# A nanobody against a bacterial SCP2 domain

The target was a bacterial SCP2 domain-containing protein. Its site combined helices, strands and the loops between them, offering both aromatic and charged side chains. The structures were predictions, and every binding outcome was computed from them rather than measured.

Target sequence: MKSEAAIQHYFNQYLPGFMGQPLIKNLLSLSATFWIEIVDQGCWSLTIEKGILTKVTQGVQAGAFGFRLDSETFLAVAQNTLSPQKSFFTGKTKISGNFYEALRTATALEEFFQRYPYPETTMEG

Starting nanobody: EVQLVESGGGLVQAGGFLRLSCELRGSTISSYDMAWFRQAPGKEREFVAGMNRGGTPSEFVKGRFTISRDNAKSTVYLQMSSLKPEDTAIYFCARIERVEDDGGFFVLLYWGRGTQVTVSS

Here is the predicted structure of the unmutated complex.
Amino acid sequence: MKSEAAIQHYFNQYLPGFMGQPLIKNLLSLSATFWIEIVDQGCWSLTIEKGILTKVTQGVQAGAFGFRLDSETFLAVAQNTLSPQKSFFTGKTKISGNFYEALRTATALEEFFQRYPYPETTMEG
Amino acid sequence: EVQLVESGGGLVQAGGFLRLSCELRGSTISSYDMAWFRQAPGKEREFVAGMNRGGTPSEFVKGRFTISRDNAKSTVYLQMSSLKPEDTAIYFCARIERVEDDGGFFVLLYWGRGTQVTVSS
């Protein structure tokens, strides 16, 4: 339950709070549209243009690459306790679509998660 | 059995260049998606560049690092230029296997032993 509320808050409130702002300097060259599916929670599509978050919407973006993972894995990534790349290589995150574009995008986003770790952690326990 | 043998690392001054090589033994290199990763002290391994089976590159360190392949020599290369002290790391070659699953895939990586690159200021 707390993980479910944290996921909904992240995508509906926390992440949209960065709209229109440069996320980090290393993302200035990143332009991508991709989706994130959290098992049993929902799917959100993100658009980044030259390092700026310009869109966060519900649903899968047709033709875009995406990531599929559970709430615990996503929260660990968002809180900077698990790197996005490690989540791929330990089997915690599935990839849909172009692998190298997904990996490049996730690698670029690592600095965002390090700079802006999600502060509303809820440990199940 | 399939093996990855990296070479070409060493000590280089900032602003310099190196070419790393990764020879695939025991199979045909164009049958695999290939990648270079690096690991700086105290950090996790991170992606540097990759090349799919079709020869299409994907490079994270744009303008400084270039991946290429020579199928006849069963070798993938990483050409590094304008090197900086922060590029100091062990560089690992990897071959990538995709494990298809319903609605996506996981990846498995098969690593070489790595080659040290040290960039002095």

Numbering ran sequentially along each chain, without an antibody scheme. Swaps were always in the binder, and the residues they touched were the target's. Each variant was built on and compared with the baseline, the best design so far.

## CDR3 and the neighboring loops

We began in CDR3 with F105L+F106L. F105 lay against the target's I95 and F99, with a backbone-to-backbone hydrogen bond to I95, while F106 rested on G91 and K94. The pair was computed to be strongly unfavorable. No reliable pose emerged, so removing both rings may have unsettled the loop.

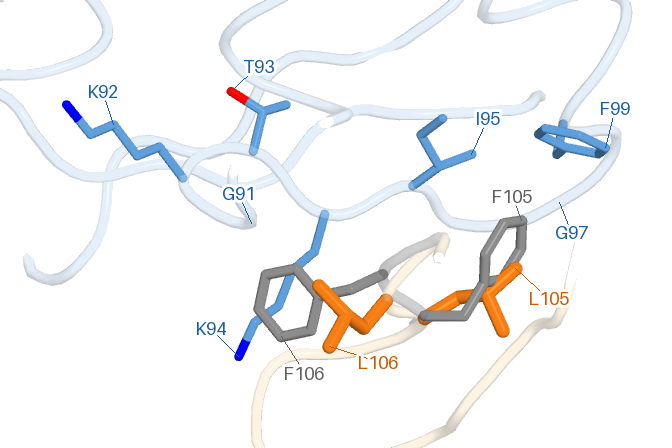
F105L+F106L near target G91, K94, I95 and F99, with old side chains gray, new ones orange and target residues blue. In every panel, a dashed line is a polar contact in that particular model; a bond that most other predictions lack is treated as absent in the text.

F106E+L109I changed that same ring on G91 and K94, plus a CDR3 leucine touching the target's F89. This variant underperformed in silico. Glutamate might have paired with K94, but the pose was too uncertain to say.

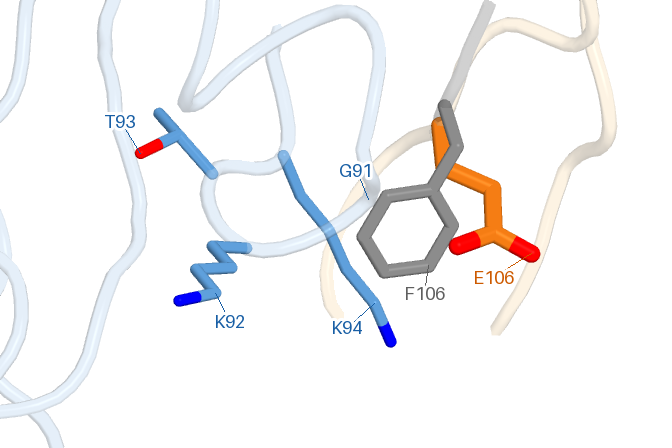
F106E near target G91 and K94.

D33V+D101L replaced two aspartates: D33 in CDR1 grazed the target's Y100, and D101 in CDR3 formed a salt bridge with K94. It underperformed badly in silico and gave no dependable pose. Leucine cannot make that bridge, a plausible cost, though valine may also have contributed.

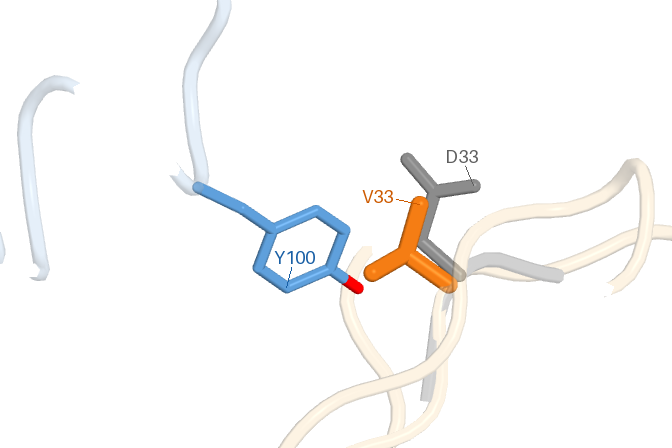
D33V near target Y100, with the variant laid onto the earlier design's pose.

F106L+L109F exchanged ring and leucine between the position on G91 and K94 and the position on F89. The computed result was essentially unchanged, and the baseline stayed. L106 kept the old contacts, F109 reached F88, F89 and F99, and the binder's D33, F47 and N52 gained packing. The extra contacts brought no predicted advantage.

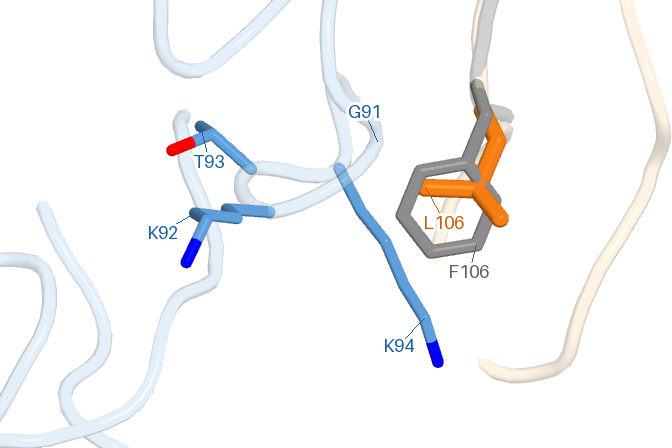
F106L near target G91 and K94.

N52I+L109F again replaced the leucine on F89, now along with a CDR2 asparagine that just brushed Y100. The combination was computed to be highly unfavorable, with no trustworthy pose. Since F109 had just been tolerated, suspicion fell on I52, although the different partner swaps left that unproven.

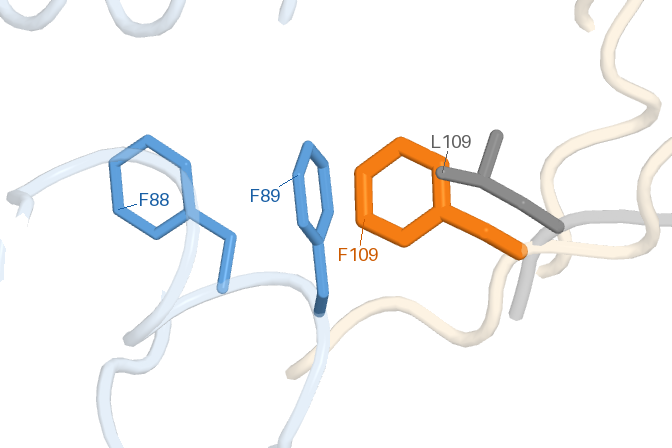
L109F near target F88 and F89.

Next came D33L+L109N, at the light CDR1 contact with Y100 and the CDR3 contact with F89. In silico, it underperformed. L33 packed against F99 and Y100, and the binder's D102 gained a salt bridge to R68, but N109 had no stable partner. A small polar side chain probably suited that aromatic surface poorly.

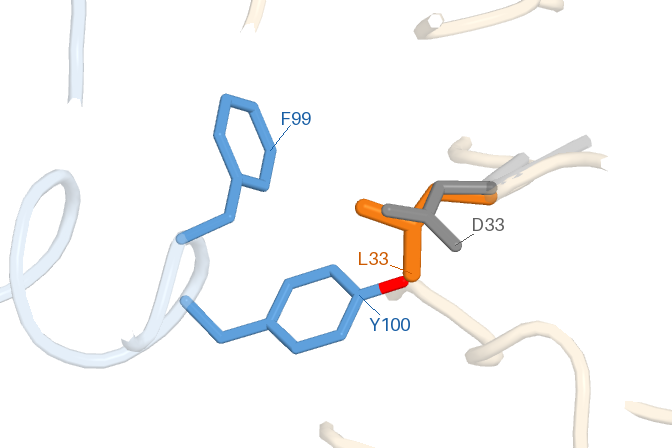
D33L near target F99 and Y100, with the old binder laid onto the new pose.

## CDR2 and the edge of the target's sheet

S58Y+F105R changed a CDR2 serine touching Y100 and the CDR3 phenylalanine bonded to I95 and packed on I95 and F99. This variant outperformed the baseline in silico and replaced it.

The pose shifted. Y58 lay against Y100, and the backbone of R105 hydrogen-bonded to the target's S96. The binder's E44, F60 and R98 gained packing on K86, Y100 and G97, respectively, while its M34, F47 and M51 lost their Y100 contacts. Tyrosine's broader face and a repositioned CDR3 may both have helped, but their shares could not be separated.

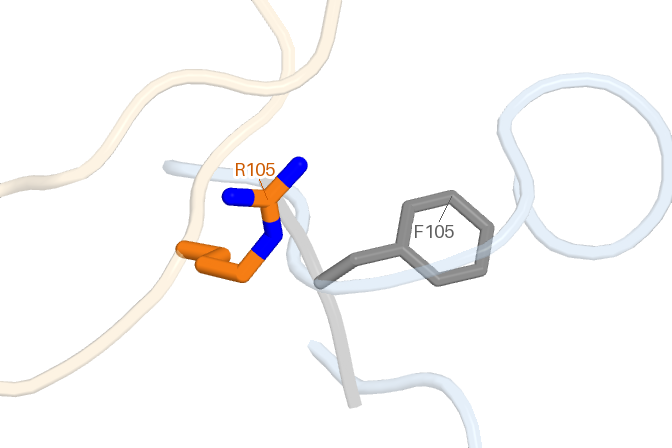
F105R, with the old binder laid onto the new pose and no target residue close enough to be drawn.

On this baseline, R98E+L109N altered two CDR3 residues: R98 on the target's G97, and L109, now on F88 and F99. The swaps were computed to be unfavorable. E98 added a hydrogen bond to the G97 backbone, but N109 hardly reached F88, and the binder's W111 lost F89. The lost hydrophobic packing probably outweighed the new bond.

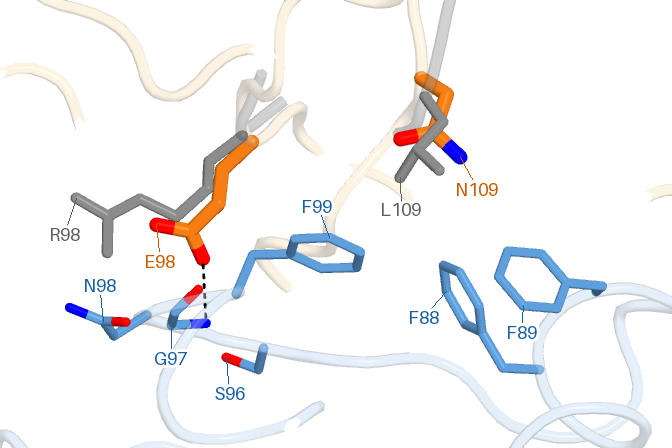
R98E+L109N near target F88, F89, G97 and F99.

N52S+R98Q paired a CDR2 asparagine lacking any steady contact with the same arginine on G97. Computed to be favorable, it became the baseline, carrying Y58 and R105 forward. Q98 hydrogen-bonded to the G97 backbone, while S52 only skimmed Y100. The binder's D33, M34 and F47 picked up Y100 contacts as F60 gave one up. Perhaps glutamine anchored the loop while the smaller serine let its neighbors settle; neither was tested alone.

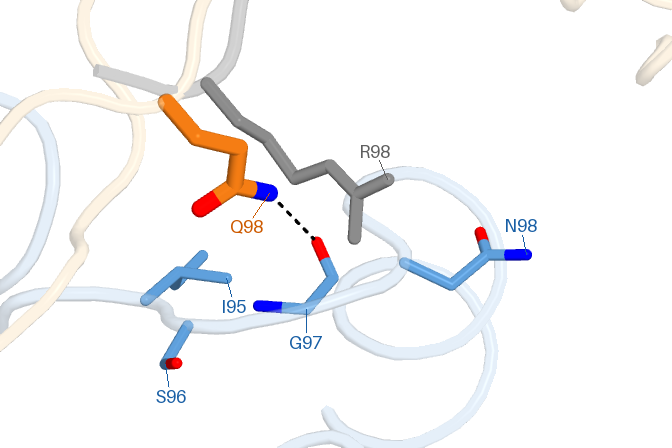
R98Q near target S96, G97 and N98.

## CDR3 along the aromatic patch and its charged rim

Y58L+L109W replaced the CDR2 tyrosine, now on the target's Y100 and E101, and the CDR3 leucine on F88 and F99. It underperformed by a wide margin in silico. L58 kept only Y100, and W109 touched F89 and F99. Elsewhere, the binder's F37 lost F99, I96 lost Y100, and D102 lost its hydrogen bond to R68. The bulky tryptophan may have pushed the surfaces apart.

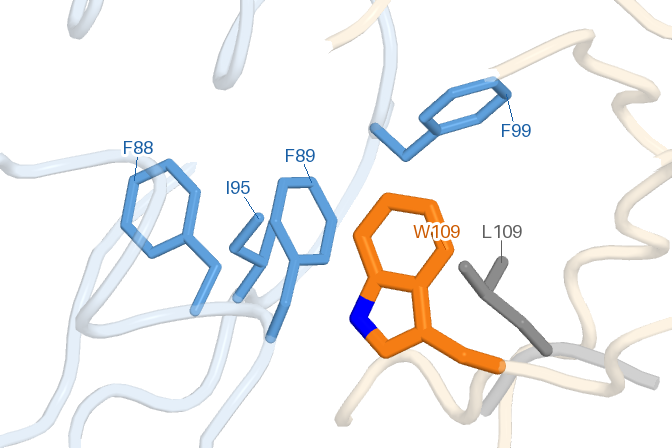
L109W near target F88, F89 and F99.

In G103Q+F106D, both swaps fell in CDR3, where G103 brushed the target's R68 and F106 spanned R68, K94, I95 and S96. The result was computed to be very unfavorable. Q103 made a backbone hydrogen bond to R68 and D106 a salt bridge to K94, but the broad packing at 106 went, as did the hydrogen bonds from binder D102 and R105. A charge pair apparently could not replace the ring, and losing glycine's flexibility may have hurt too.

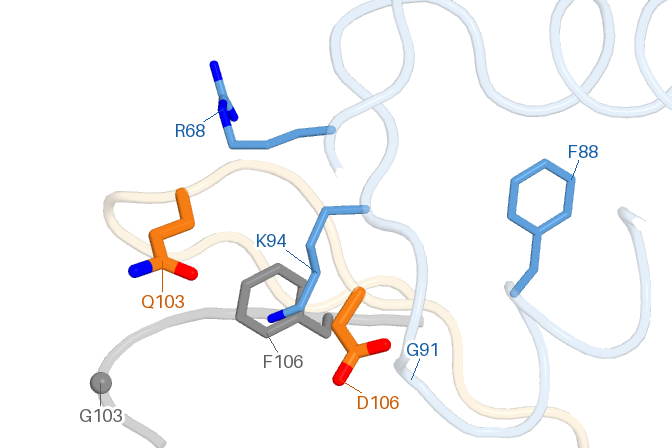
G103Q+F106D near target R68 and K94, with the old binder laid onto the new pose.

D33N+L109G changed the CDR1 aspartate on Y100 and the CDR3 leucine on F88 and F99. In silico, this one underperformed severely. N33 still touched Y100, but G109 held nothing, and the pose moved. Despite some new contacts, the binder lost the Q98 bond to G97 and the D101 bridge to K94. Removing the leucine side chain likely took away a support for the loop.

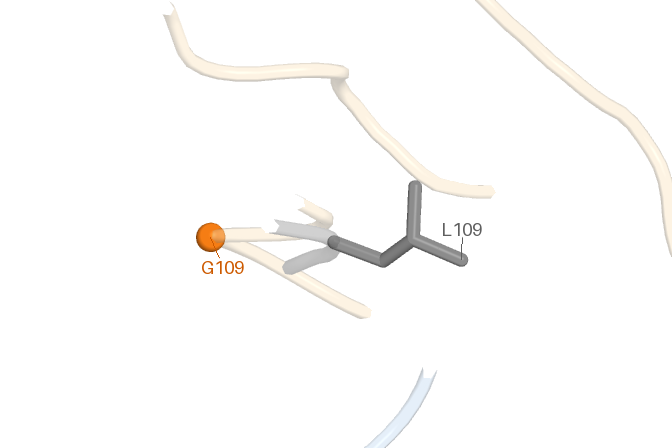
L109G, with the old binder laid onto the new pose and no target residue close enough to be drawn.

## Around the target's Y100 and the adjoining strands

M51W+Y58R stayed within CDR2, where the M51 backbone bonded to Y100 and Y58 packed on Y100 and E101. It was computed to be unfavorable. W51 kept the backbone bond, while R58 touched Y100 and formed a salt bridge with E101. The contacts did not clearly explain the decline.

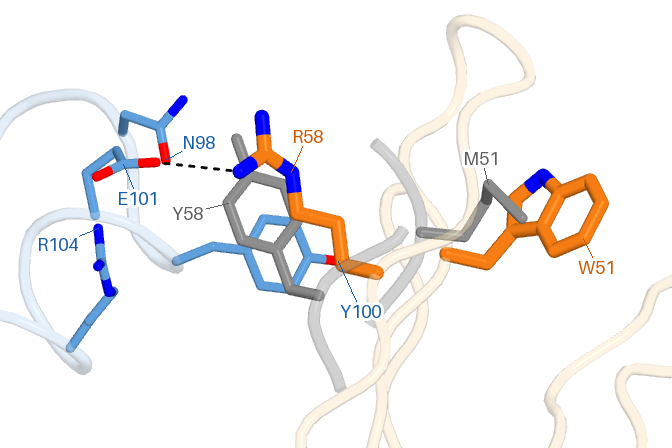
M51W+Y58R near target Y100, E101 and R104.

M34F+Y58R repeated that tyrosine swap alongside a CDR1 methionine whose backbone also bonded to Y100. The variant underperformed in silico. F34 preserved the bond, and R58 touched Y100 without bridging to E101. The shared swap suggested that flexible arginine fitted less well than tyrosine, though both variants also enlarged a methionine.

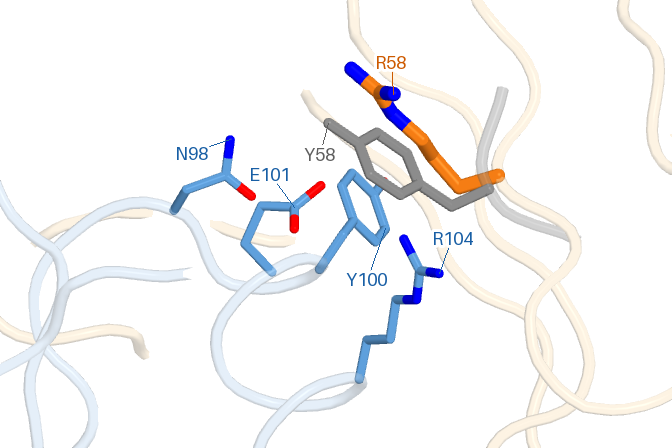
Y58R near target Y100 and E101.

Y58L+V107T combined the tyrosine on Y100 and E101 with a CDR3 valine that packed on F88, I95 and F99 and paired backbones with I95. The computed effect was unfavorable. T107 kept the pairing and added a hydrogen bond to I95 but lost F88; L58 lost E101, and the binder's F60 lost R104. The added bond seemingly did not repay the reduced packing.

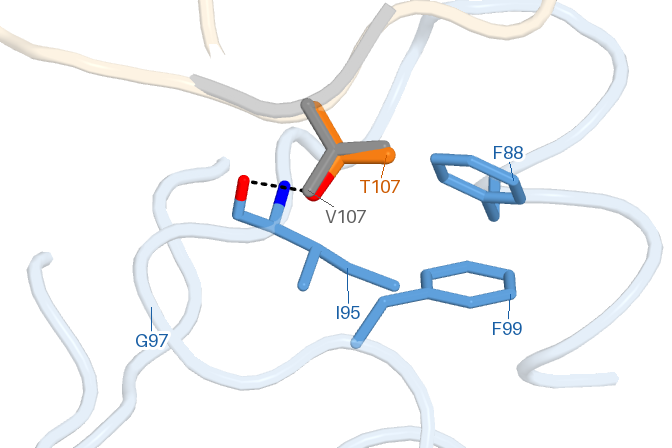
V107T near target F88, I95 and F99.

S52R+D102P replaced the CDR2 serine skimming Y100 and a CDR3 aspartate that held R68 through a salt bridge and a backbone hydrogen bond. Against the baseline, it underperformed in silico. R52 packed on Y100 and the binder's Y58 gained a hydrogen bond to E101, but P102 made no lasting contact. Releasing R68 was the likeliest cost.

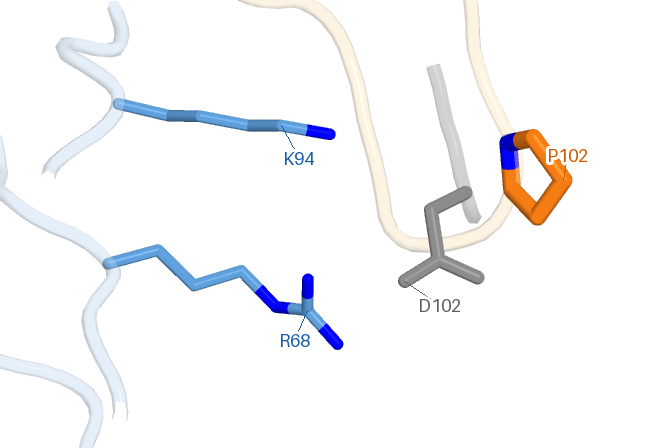
D102P near target R68 and K94.

I96F+V107T changed the CDR3 isoleucine on F99 and Y100 and the valine on F88, I95 and F99. This pair was computed to be strongly unfavorable. F96 kept both partners, while T107 hydrogen-bonded to I95 but packed only on F99. The binder's F37 gained L103, and its Q98 lost the bond to G97. The larger ring may have crowded the loop, compounding threonine's poorer packing.

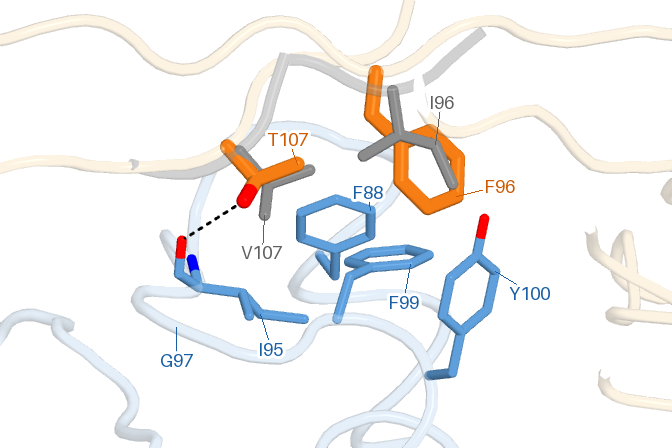
I96F+V107T near target F88, I95, F99 and Y100.

Y58P+V107I revisited the tyrosine on Y100 and E101 and the valine on F88, I95 and F99. It underperformed in silico. P58 touched only Y100, and I107 retained I95 and F99 but not F88. Even a hydrophobic replacement missed that contact, hinting that valine's shape mattered, although proline could also have distorted CDR2.

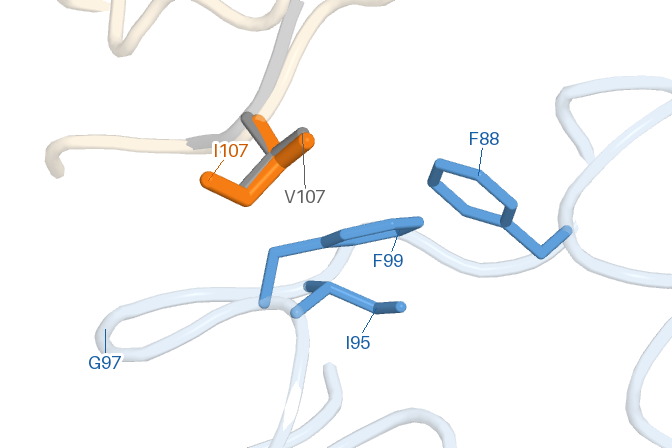
V107I near target F88, I95 and F99.

## The whole interface

The best design carried N52S+S58Y+R98Q+F105R. It far outperformed the starting nanobody in silico, and its interface was predicted with confidence.

Final nanobody: EVQLVESGGGLVQAGGFLRLSCELRGSTISSYDMAWFRQAPGKEREFVAGMSRGGTPYEFVKGRFTISRDNAKSTVYLQMSSLKPEDTAIYFCARIEQVEDDGGRFVLLYWGRGTQVTVSS

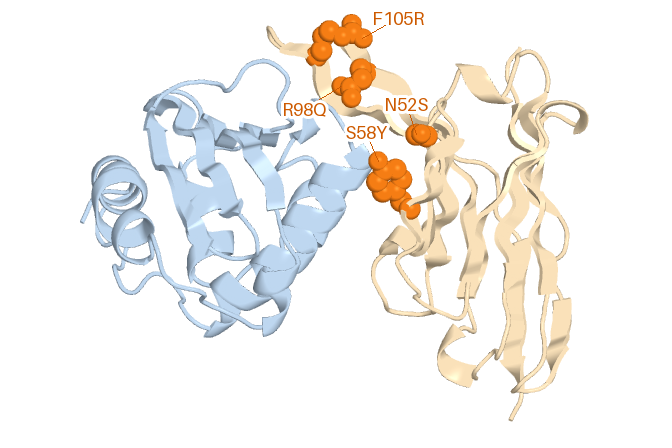
The final complex, with the target pale blue, the binder pale orange and side chains that differ from the start as orange spheres.

Because swaps came in pairs, preferences at single positions remained inferences. The predictions favored covering the target's F88, F89, F99 and Y100 with well-fitted hydrophobic side chains: the binder's I96, V107 and L109 in CDR3, supported by framework F37, F47 and W111. Around Y100, they favored tyrosine at binder position 58, a small serine at 52, and backbone hydrogen bonds from M34 and M51.

Along the strands and adjoining loop, the favored binder bonded V107 to I95, R105 to S96 and Q98 to G97. It spread F106 across that surface and matched the target's K94 and R68 with its own D101 and D102.

The predictions disfavored variants that removed those aspartates, put an acid at 106, replaced Y58 or V107, enlarged I96, or placed asparagine, glycine or tryptophan at 109. Above all, they argued against giving up close packing for one more hydrogen bond or salt bridge.